The target is Cys-tRNA(Pro)/Cys-tRNA(Cys) deacylase from an Erysipelotrichaceae bacterium: MDKTNALRILDKAKIPYTLHTYESDGIALDAIEVSHRIHESIDKVYKTLIGVGASKRYIVLVINGADEVDLKKAALFLNEKNLELIPVLSLLSVSGYVRGGCSPVGMKKQFTTVFDEKILNLDRVIVSAGRIGLQMELESKTLIACVDGKVADLVKTKAFI

The starting design is a 63-residue minibinder: QRRRRMSRSEILREIEMLLRMLGYPEEEIRAIIERARRMSDEKLQRLYERLKKQADNNKERYI

Predicted complex (target, then binder):
């Protein structure tokens, strides 16, 4: 199997990681189902989203797989007038990754990357390794440093009644 | 009168359309369809239902 761009970068930097694989018949699965298939807590499984700001810059947003991004919080942190998620049909051309295989590491260009602050509660985090069916687990602070990442509150609060 | 069931070819065309709507690149769609042609009727139906659910949820999230 050819290594992904994400894994090549980690190997070149000599960053240790553990791989998790799961069968999906080539289909993207949501993060909760991925967590079950790899037998890991959803608290450790993070998904990667890409937005575009009013300035036309692309922004990589990394949040827990069970959370929903709060684009207003993200825009405020980044001093963008607004922020929208890119269309799913644009993901491959922008990032070099397919849906369900989007790693925060090894994208086509260096994008501003922001991690949700809950990642700071973890010693290790699991993110896509850049292919459907392949997750990589590594030290959370090492992942953030690898992509020169920023940290902010990025997620919607859950309402309770 | 009995409800008409989709043929395997109809299901495969629907899967292909859903994969495009969900942003899969053409070479991945080709590979998935080749695999799906070899699936049992039951597994093929489950794949269709999963993709349909994914497409429906995607619409509702970004209106």
């Amino acid at each position: 199997m050819d290594k992904t761009n994400a894994l090549r970068i980690l190997d070149k930097a000599k960053i240790p990681y553990t791989l998790h694989t799961y069968e999906s018949d080539g289909i993207a699965l949501d993060a909760i189902e991925v967590s079950h298939r790899i037998h890991e807590s959803i608290d450790k499984v993070y998904k990667t989203l890409i937005g575009v700001g009013a300035s036309k810059r692309y922004i990589v947003l990394v949040i827990n797989g069970a959370d929903e991004v709060d684009l207003k919080k993200a825009a405020l942190f980044l001093n963008e007038k607004n922020l929208e998620l890119i269309p799913v049909l644009s993901l491959l051309s922008v990032s070099g990754y397919v849906r369900g295989g989007c790693s925060p590491v090894g994208m086509k260009k260096q994008f501003t990357t922001v991690f949700d602050e809950k990642i700071l509660n973890l010693d290790r985090v699991i993110v896509s390794a850049g292919r459907i069916g392949l997750q990589m687990e590594l030290e959370s602070k090492t992942l953030i440093a690898c992509v020169d990442g920023k940290v902010a509150d990025l997620v919607k609060t859950k309402a309770f009644i | 009168q009995r409800r008409r069931r989709m043929s395997r070819s109809e299901i495969l065309r629907e899967i292909e359309m859903l994969l495009r709507m969900l942003g899969y690149p053409e070479e991945e769609i080709r590979a998935i369809i080749e695999r799906a042609r070899r699936m049992s009727d039951e597994k093929l139906q489950r794949l269709y239902e999963r993709l349909k659910k994914q497409a429906d949820n995607n619409k509702e999230r970004y209106i």

The site centers on a target loop containing D25, G26, I27, A28 and L29, with a second patch around target L92 and V98. Binder helices 2 and 3 and the loop carrying Y24 surround the first region, while binder P25 rests on the second. All structures and outcomes here come from computational prediction, and none is an experimental measurement. Each mutant is built from, and compared with, the best design so far, called the incumbent.

The binder bearing Y to H at position 24, K to R at 43 and R to H at 50 is predicted to engage the target far less tightly than the incumbent does. It has no reliable pose. Previously, Y24 met target I27 and hydrogen-bonded to the A28 backbone, K43 paired with target D25, and R50 with target E33. Arginine preserves the charge at 43, making the histidines likelier culprits.

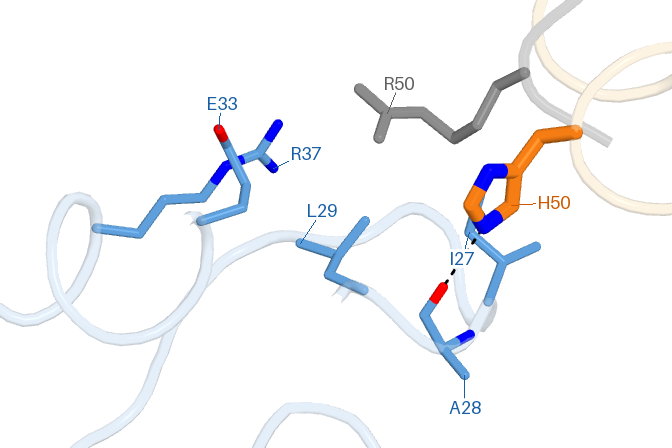
R to H at position 50 near target I27, L29, E33 and R37, with the old side chain gray, the new one orange and target residues blue. Only one of the repeated predictions is pictured each time, with dashes for its possible hydrogen bonds; the description keeps to bonds found in a majority of the models.

Per the model, E to M at position 28 probably enhances recognition of the target. The helix 2 glutamate had no stable partner, whereas methionine lies against target V98, and binder R50 gains contact with target I27. A flexible nonpolar chain plausibly suits valine better than a charge does. This mutant becomes the incumbent.

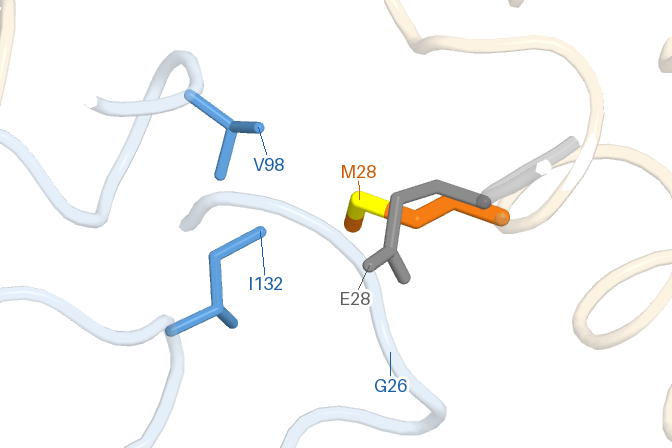
E to M at position 28, with target G26, V98 and I132.

Once M to V at position 21, G to L at 23 and R to K at 35 are introduced, the predicted interaction weakens sharply. L23 reaches target V88 and L89, but the pose shifts and binder P25 leaves target V98. V21 loses methionine's faint contacts, and K35 only grazes target D25, whose backbone the arginine had hydrogen-bonded.

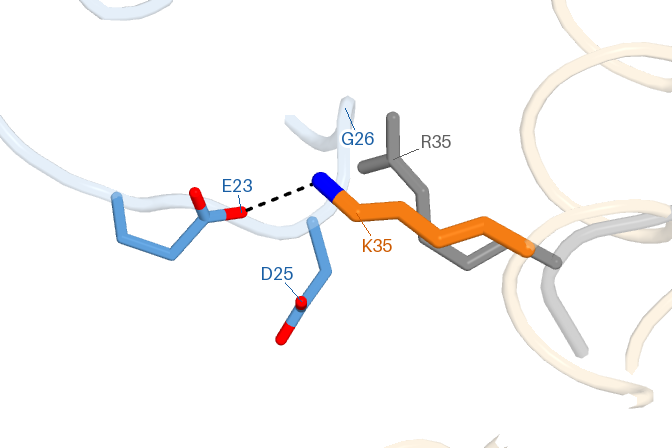
R to K at position 35, with target E23, D25 and G26.

The binder bearing M to I at position 28, L to T at 51 and E to F at 60 is expected to bind far less tightly, and cannot be placed reliably. E60 had no lasting contact, but M28 covered target V98 and L51 met target I27. Shorter, branched replacements may fail to reach these partners.

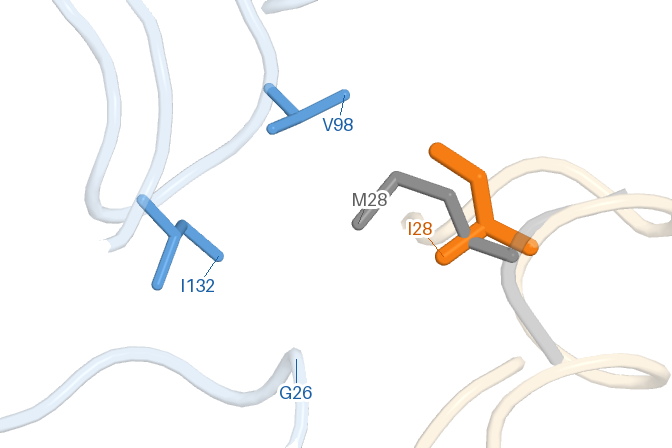
M to I at position 28, with target G26, V98 and I132.

Per the model, G to F at position 23, Y to W at 24 and Y to Q at 62 probably impair recognition severely. No dependable pose emerges. The mutations add bulk to the loop beside target I27 and remove a tail ring that touched target L49 and L91; their effects cannot be separated.

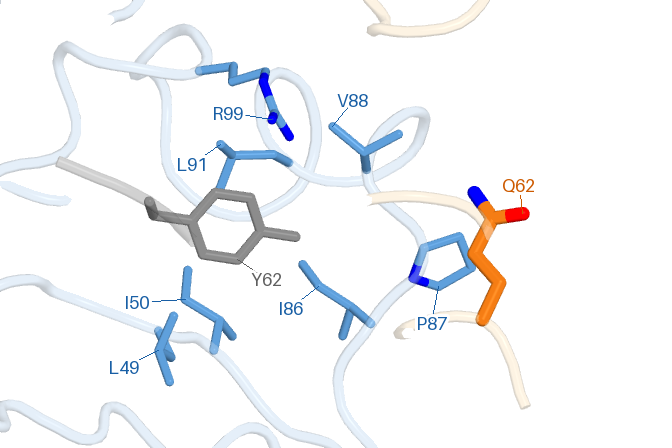
Y to Q at position 62, overlaid on the earlier pose, with target L49, I86, V88 and L91.

Once L to F at position 51 is introduced, the modelled interaction weakens greatly. Leucine in helix 3 sat against target I27, and this mutation alone leaves the pose uncertain. Both side chains are hydrophobic, so the rigid ring's shape is the likely problem.

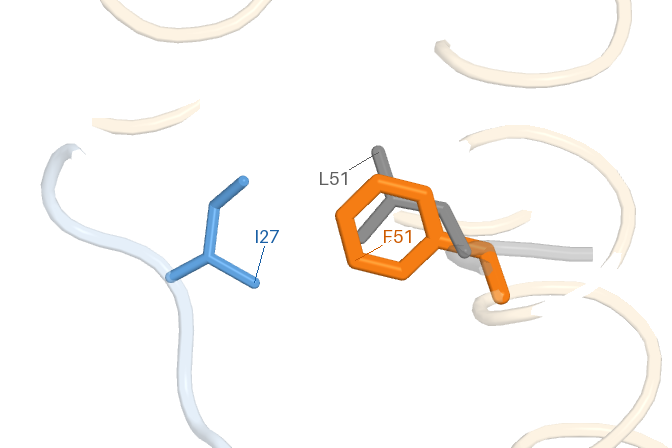
L to F at position 51, with target I27.

The binder bearing R to I at position 50, N to P at 58 and K to D at 59 is predicted to engage the target more tightly. I50 keeps the target I27 contact and gives up L29 and the E33 salt bridge, but also removes a positive charge near target R37. In the tail, P58 drops the contact with target V88, and D59 brushes target R99 instead of L85. Binder E60 and R61 gain hydrogen bonds to the backbones of target V69 and A31, respectively. Less repulsion or a better-seated tail could explain the gain, and all three mutations carry forward.

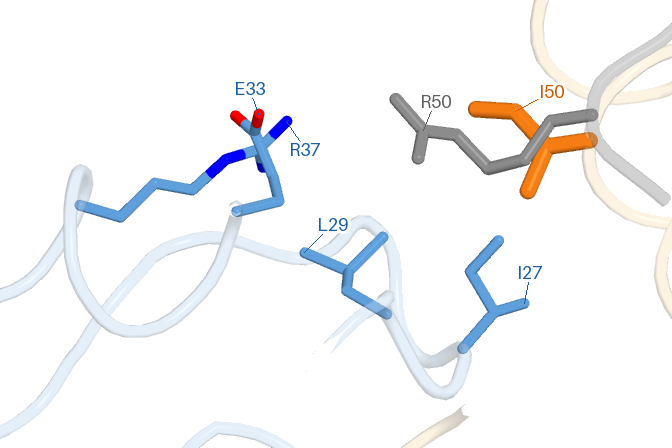
R to I at position 50, with target I27, L29, E33 and R37.

Per the model, Y to D at position 24, I to L at 50 and L to Y at 51 probably impair recognition. D24 forms a salt bridge with target R99 but loses tyrosine's hold on I27, I132 and the A28 backbone. Y51 still meets target I27, while L50 only skims it, and binder I32, R35 and M39 each lose contact with part of the target loop. The new charge pair apparently cannot compensate.

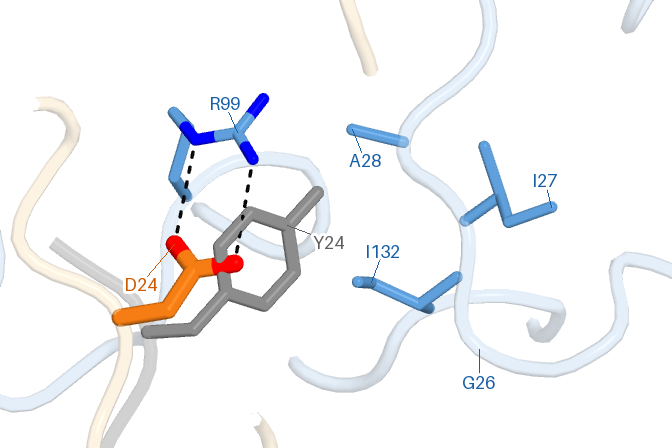
Y to D at position 24, with target I27, A28, R99 and I132.

Once I to V at position 32, Y to F at 62 and I to M at 63 are introduced, the predicted interaction persists about unaltered. V32 retains target G26 and I27. The tail moves from around target L29 and A31 toward L85, I86, V88 and L91, suggesting that it has comparable alternative resting places. The incumbent stays.

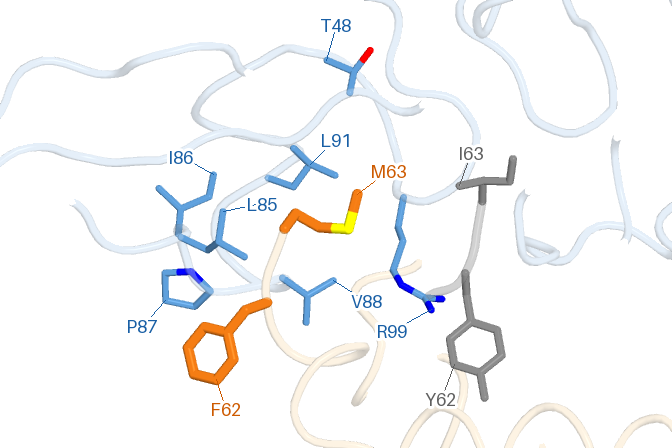
I to M at position 63 and Y to F at 62, with the old binder overlaid on the new pose, near target L85, I86, V88 and L91.

The binder bearing G to D at position 23 is expected to bind less tightly. Glycine hardly reached target L89, whereas aspartate presses against V88 and L89. The pose shifts, separating binder P25 from target V98, as in the mutant with leucine here. This loop position seems to have little room for a side chain.

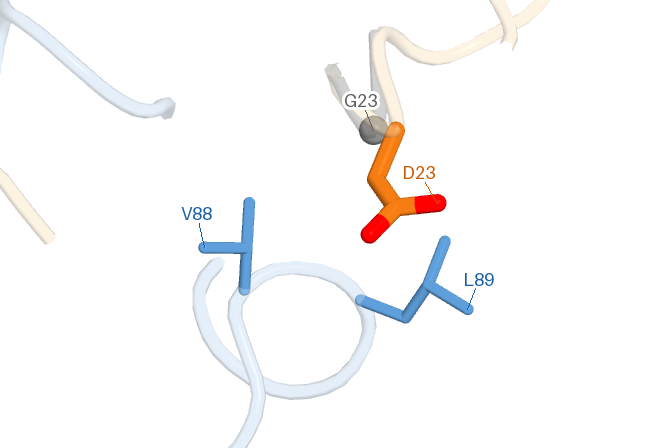
G to D at position 23, with the old binder overlaid on the new pose, near target V88 and L89.

Per the model, P to T at position 25, L to Y at 51 and Y to F at 62 probably impair recognition greatly, leaving no trustworthy pose. F62 appeared in a neutral mutant, so suspicion falls on losing the proline against target V98 or placing a ring beside target I27.

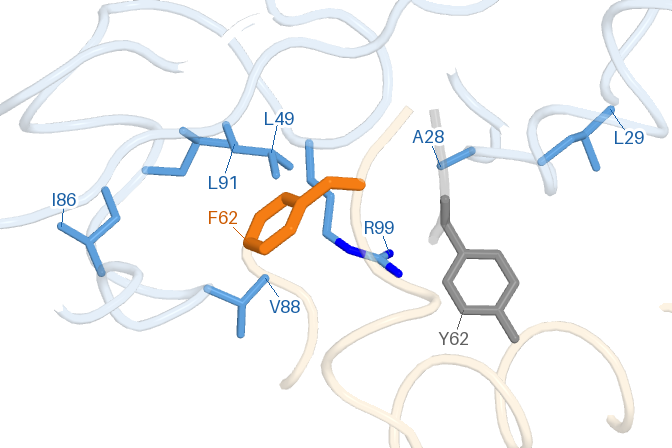
Y to F at position 62, overlaid on the earlier pose, with target L29, L49, L91 and R99.

Once K to R at position 43, L to M at 47 and D to E at 56 are introduced, the computed interaction strengthens. R43 maintains the salt bridge to target D25, and the longer M47 spans target D25 and I27, where leucine reached only I27. Position 56 has no consistent contact before or after. Methionine's reach is a plausible but unisolated cause, and this mutant becomes the incumbent.

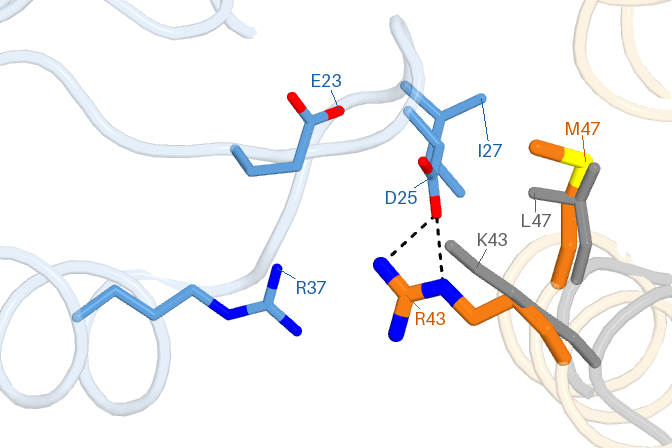
L to M at position 47 and K to R at 43, with target E23, D25, I27 and R37.

The binder bearing I to F at position 63 is predicted to bind about as tightly as the incumbent. The terminal ring keeps target A31, V34 and K47 and adds D30 and V45, while the backbone hydrogen bond moves from target L29 to G100. Binder Y62 is displaced, perhaps offsetting any gain, and the mutation is not retained.

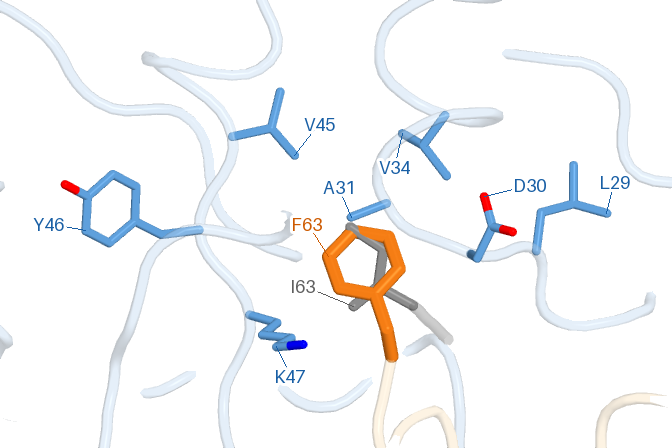
I to F at position 63, with target D30, A31, V34, V45 and K47.

Per the model, R to E at position 37, M to L at 39 and Y to F at 62 probably leave recognition intact. Position 37 stays off the interface, L39 still meets target D25, and F62 trades target L29 and D30 for L49 and L91 while keeping R99. The incumbent is unchanged.

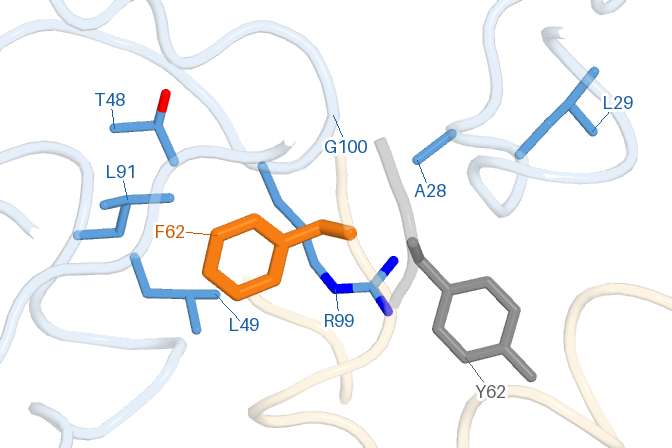
Y to F at position 62, with target L29, L49, L91 and R99.

Once Y to N at position 24, M to L at 47 and R to N at 61 are introduced, the predicted interaction weakens. N24 loses target I27 and A28, L47 no longer reaches target D25, and N61 lacks the backbone bond to target A31. Any of these losses could contribute.

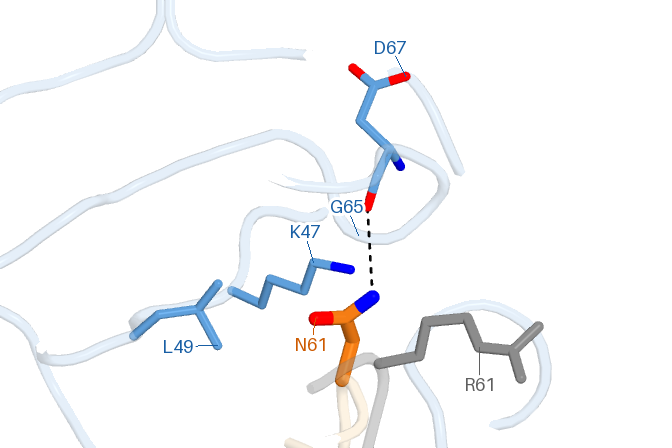
R to N at position 61, with target K47, L49, G65 and D67.

The binder bearing I to Q at position 32, Q to F at 54 and E to D at 60 is expected to bind far less tightly. Polar Q32 loses target I27. F54 spreads over target A28, L29, D30 and R99, but its ring cannot supply glutamine's hydrogen bond to the A28 backbone. D60 makes only marginal contact, and binder D59 approaches the like-charged target E68.

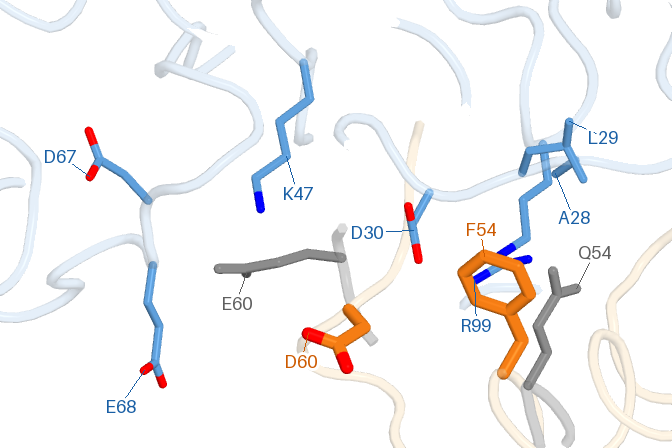
Q to F at position 54 and E to D at 60, with target A28, L29, D30, E68 and R99.

Per the model, I to V at position 32 probably leaves recognition intact. Valine preserves the contacts with target G26 and I27, so isoleucine's extra carbon appears dispensable. The incumbent stands.

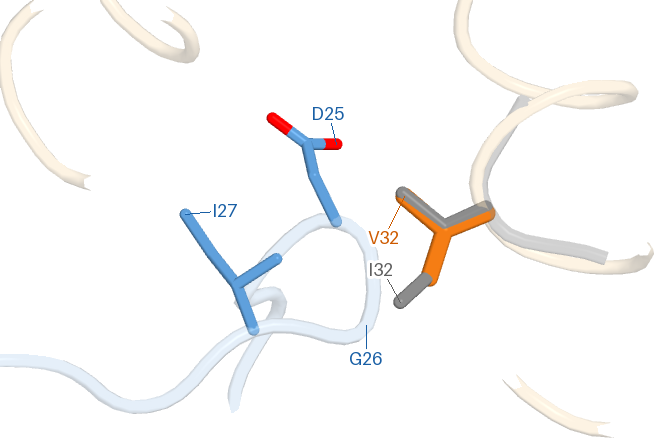
I to V at position 32, with target D25, G26 and I27.

Once I to L at position 32, L to I at 51 and Q to E at 54 are introduced, the modelled interaction weakens. L32 and I51 keep their partners, although binder M47 loses target D25. E54 gains a salt bridge to target R99 but forfeits the A28 backbone bond, probably because a carboxylate lacks glutamine's hydrogen donor.

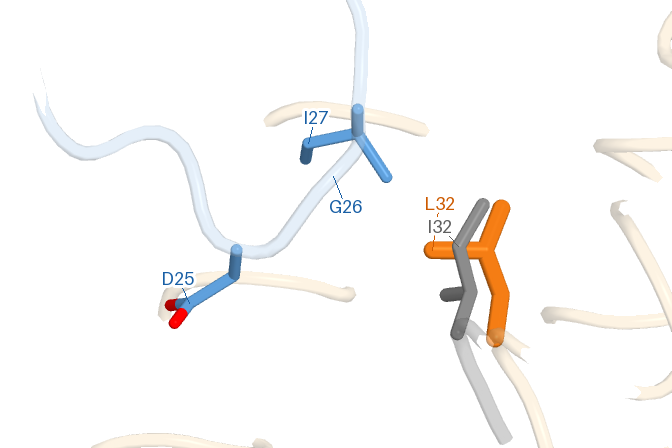
I to L at position 32, with target D25, G26 and I27.

The best design carries M28, R43, M47, I50, E56, P58 and D59, and has a confidently modelled interface with far better predicted binding than the start: QRRRRMSRSEILREIEMLLRMLGYPEEMIRAIIERARRMSDERLQRMYEILKKQAENPDERYI

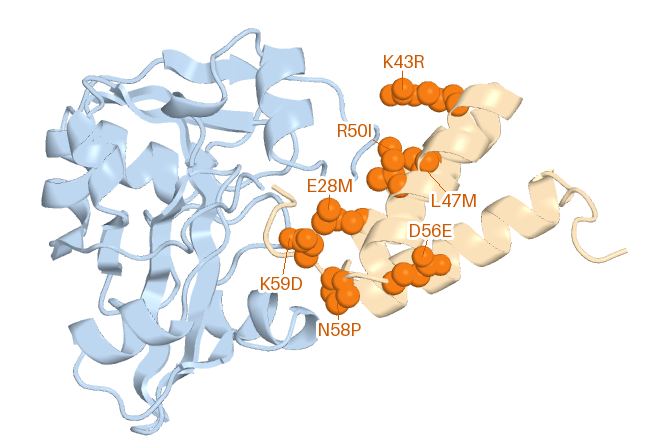
The final complex, with the target pale blue, the binder pale orange and side chains that differ from the start as orange spheres.

The predictions favor a nonpolar enclosure of target I27 by binder Y24, isoleucine or valine at 32, M47, I50 and L51, with P25 and M28 covering target V98. They favor hydrogen bonds from binder Y24 and Q54 to the target A28 backbone, and positive side chains at 35 and 43 facing target E23 and D25. The tail adds contacts but tolerates several hydrophobic residues at 62 and 63.

The predictions disfavor a side chain at binder position 23 and an aromatic ring at 51. With less certainty, because these mutations came in groups, they also disfavor replacing Y24 or Q54, even where the replacement gains a salt bridge to target R99.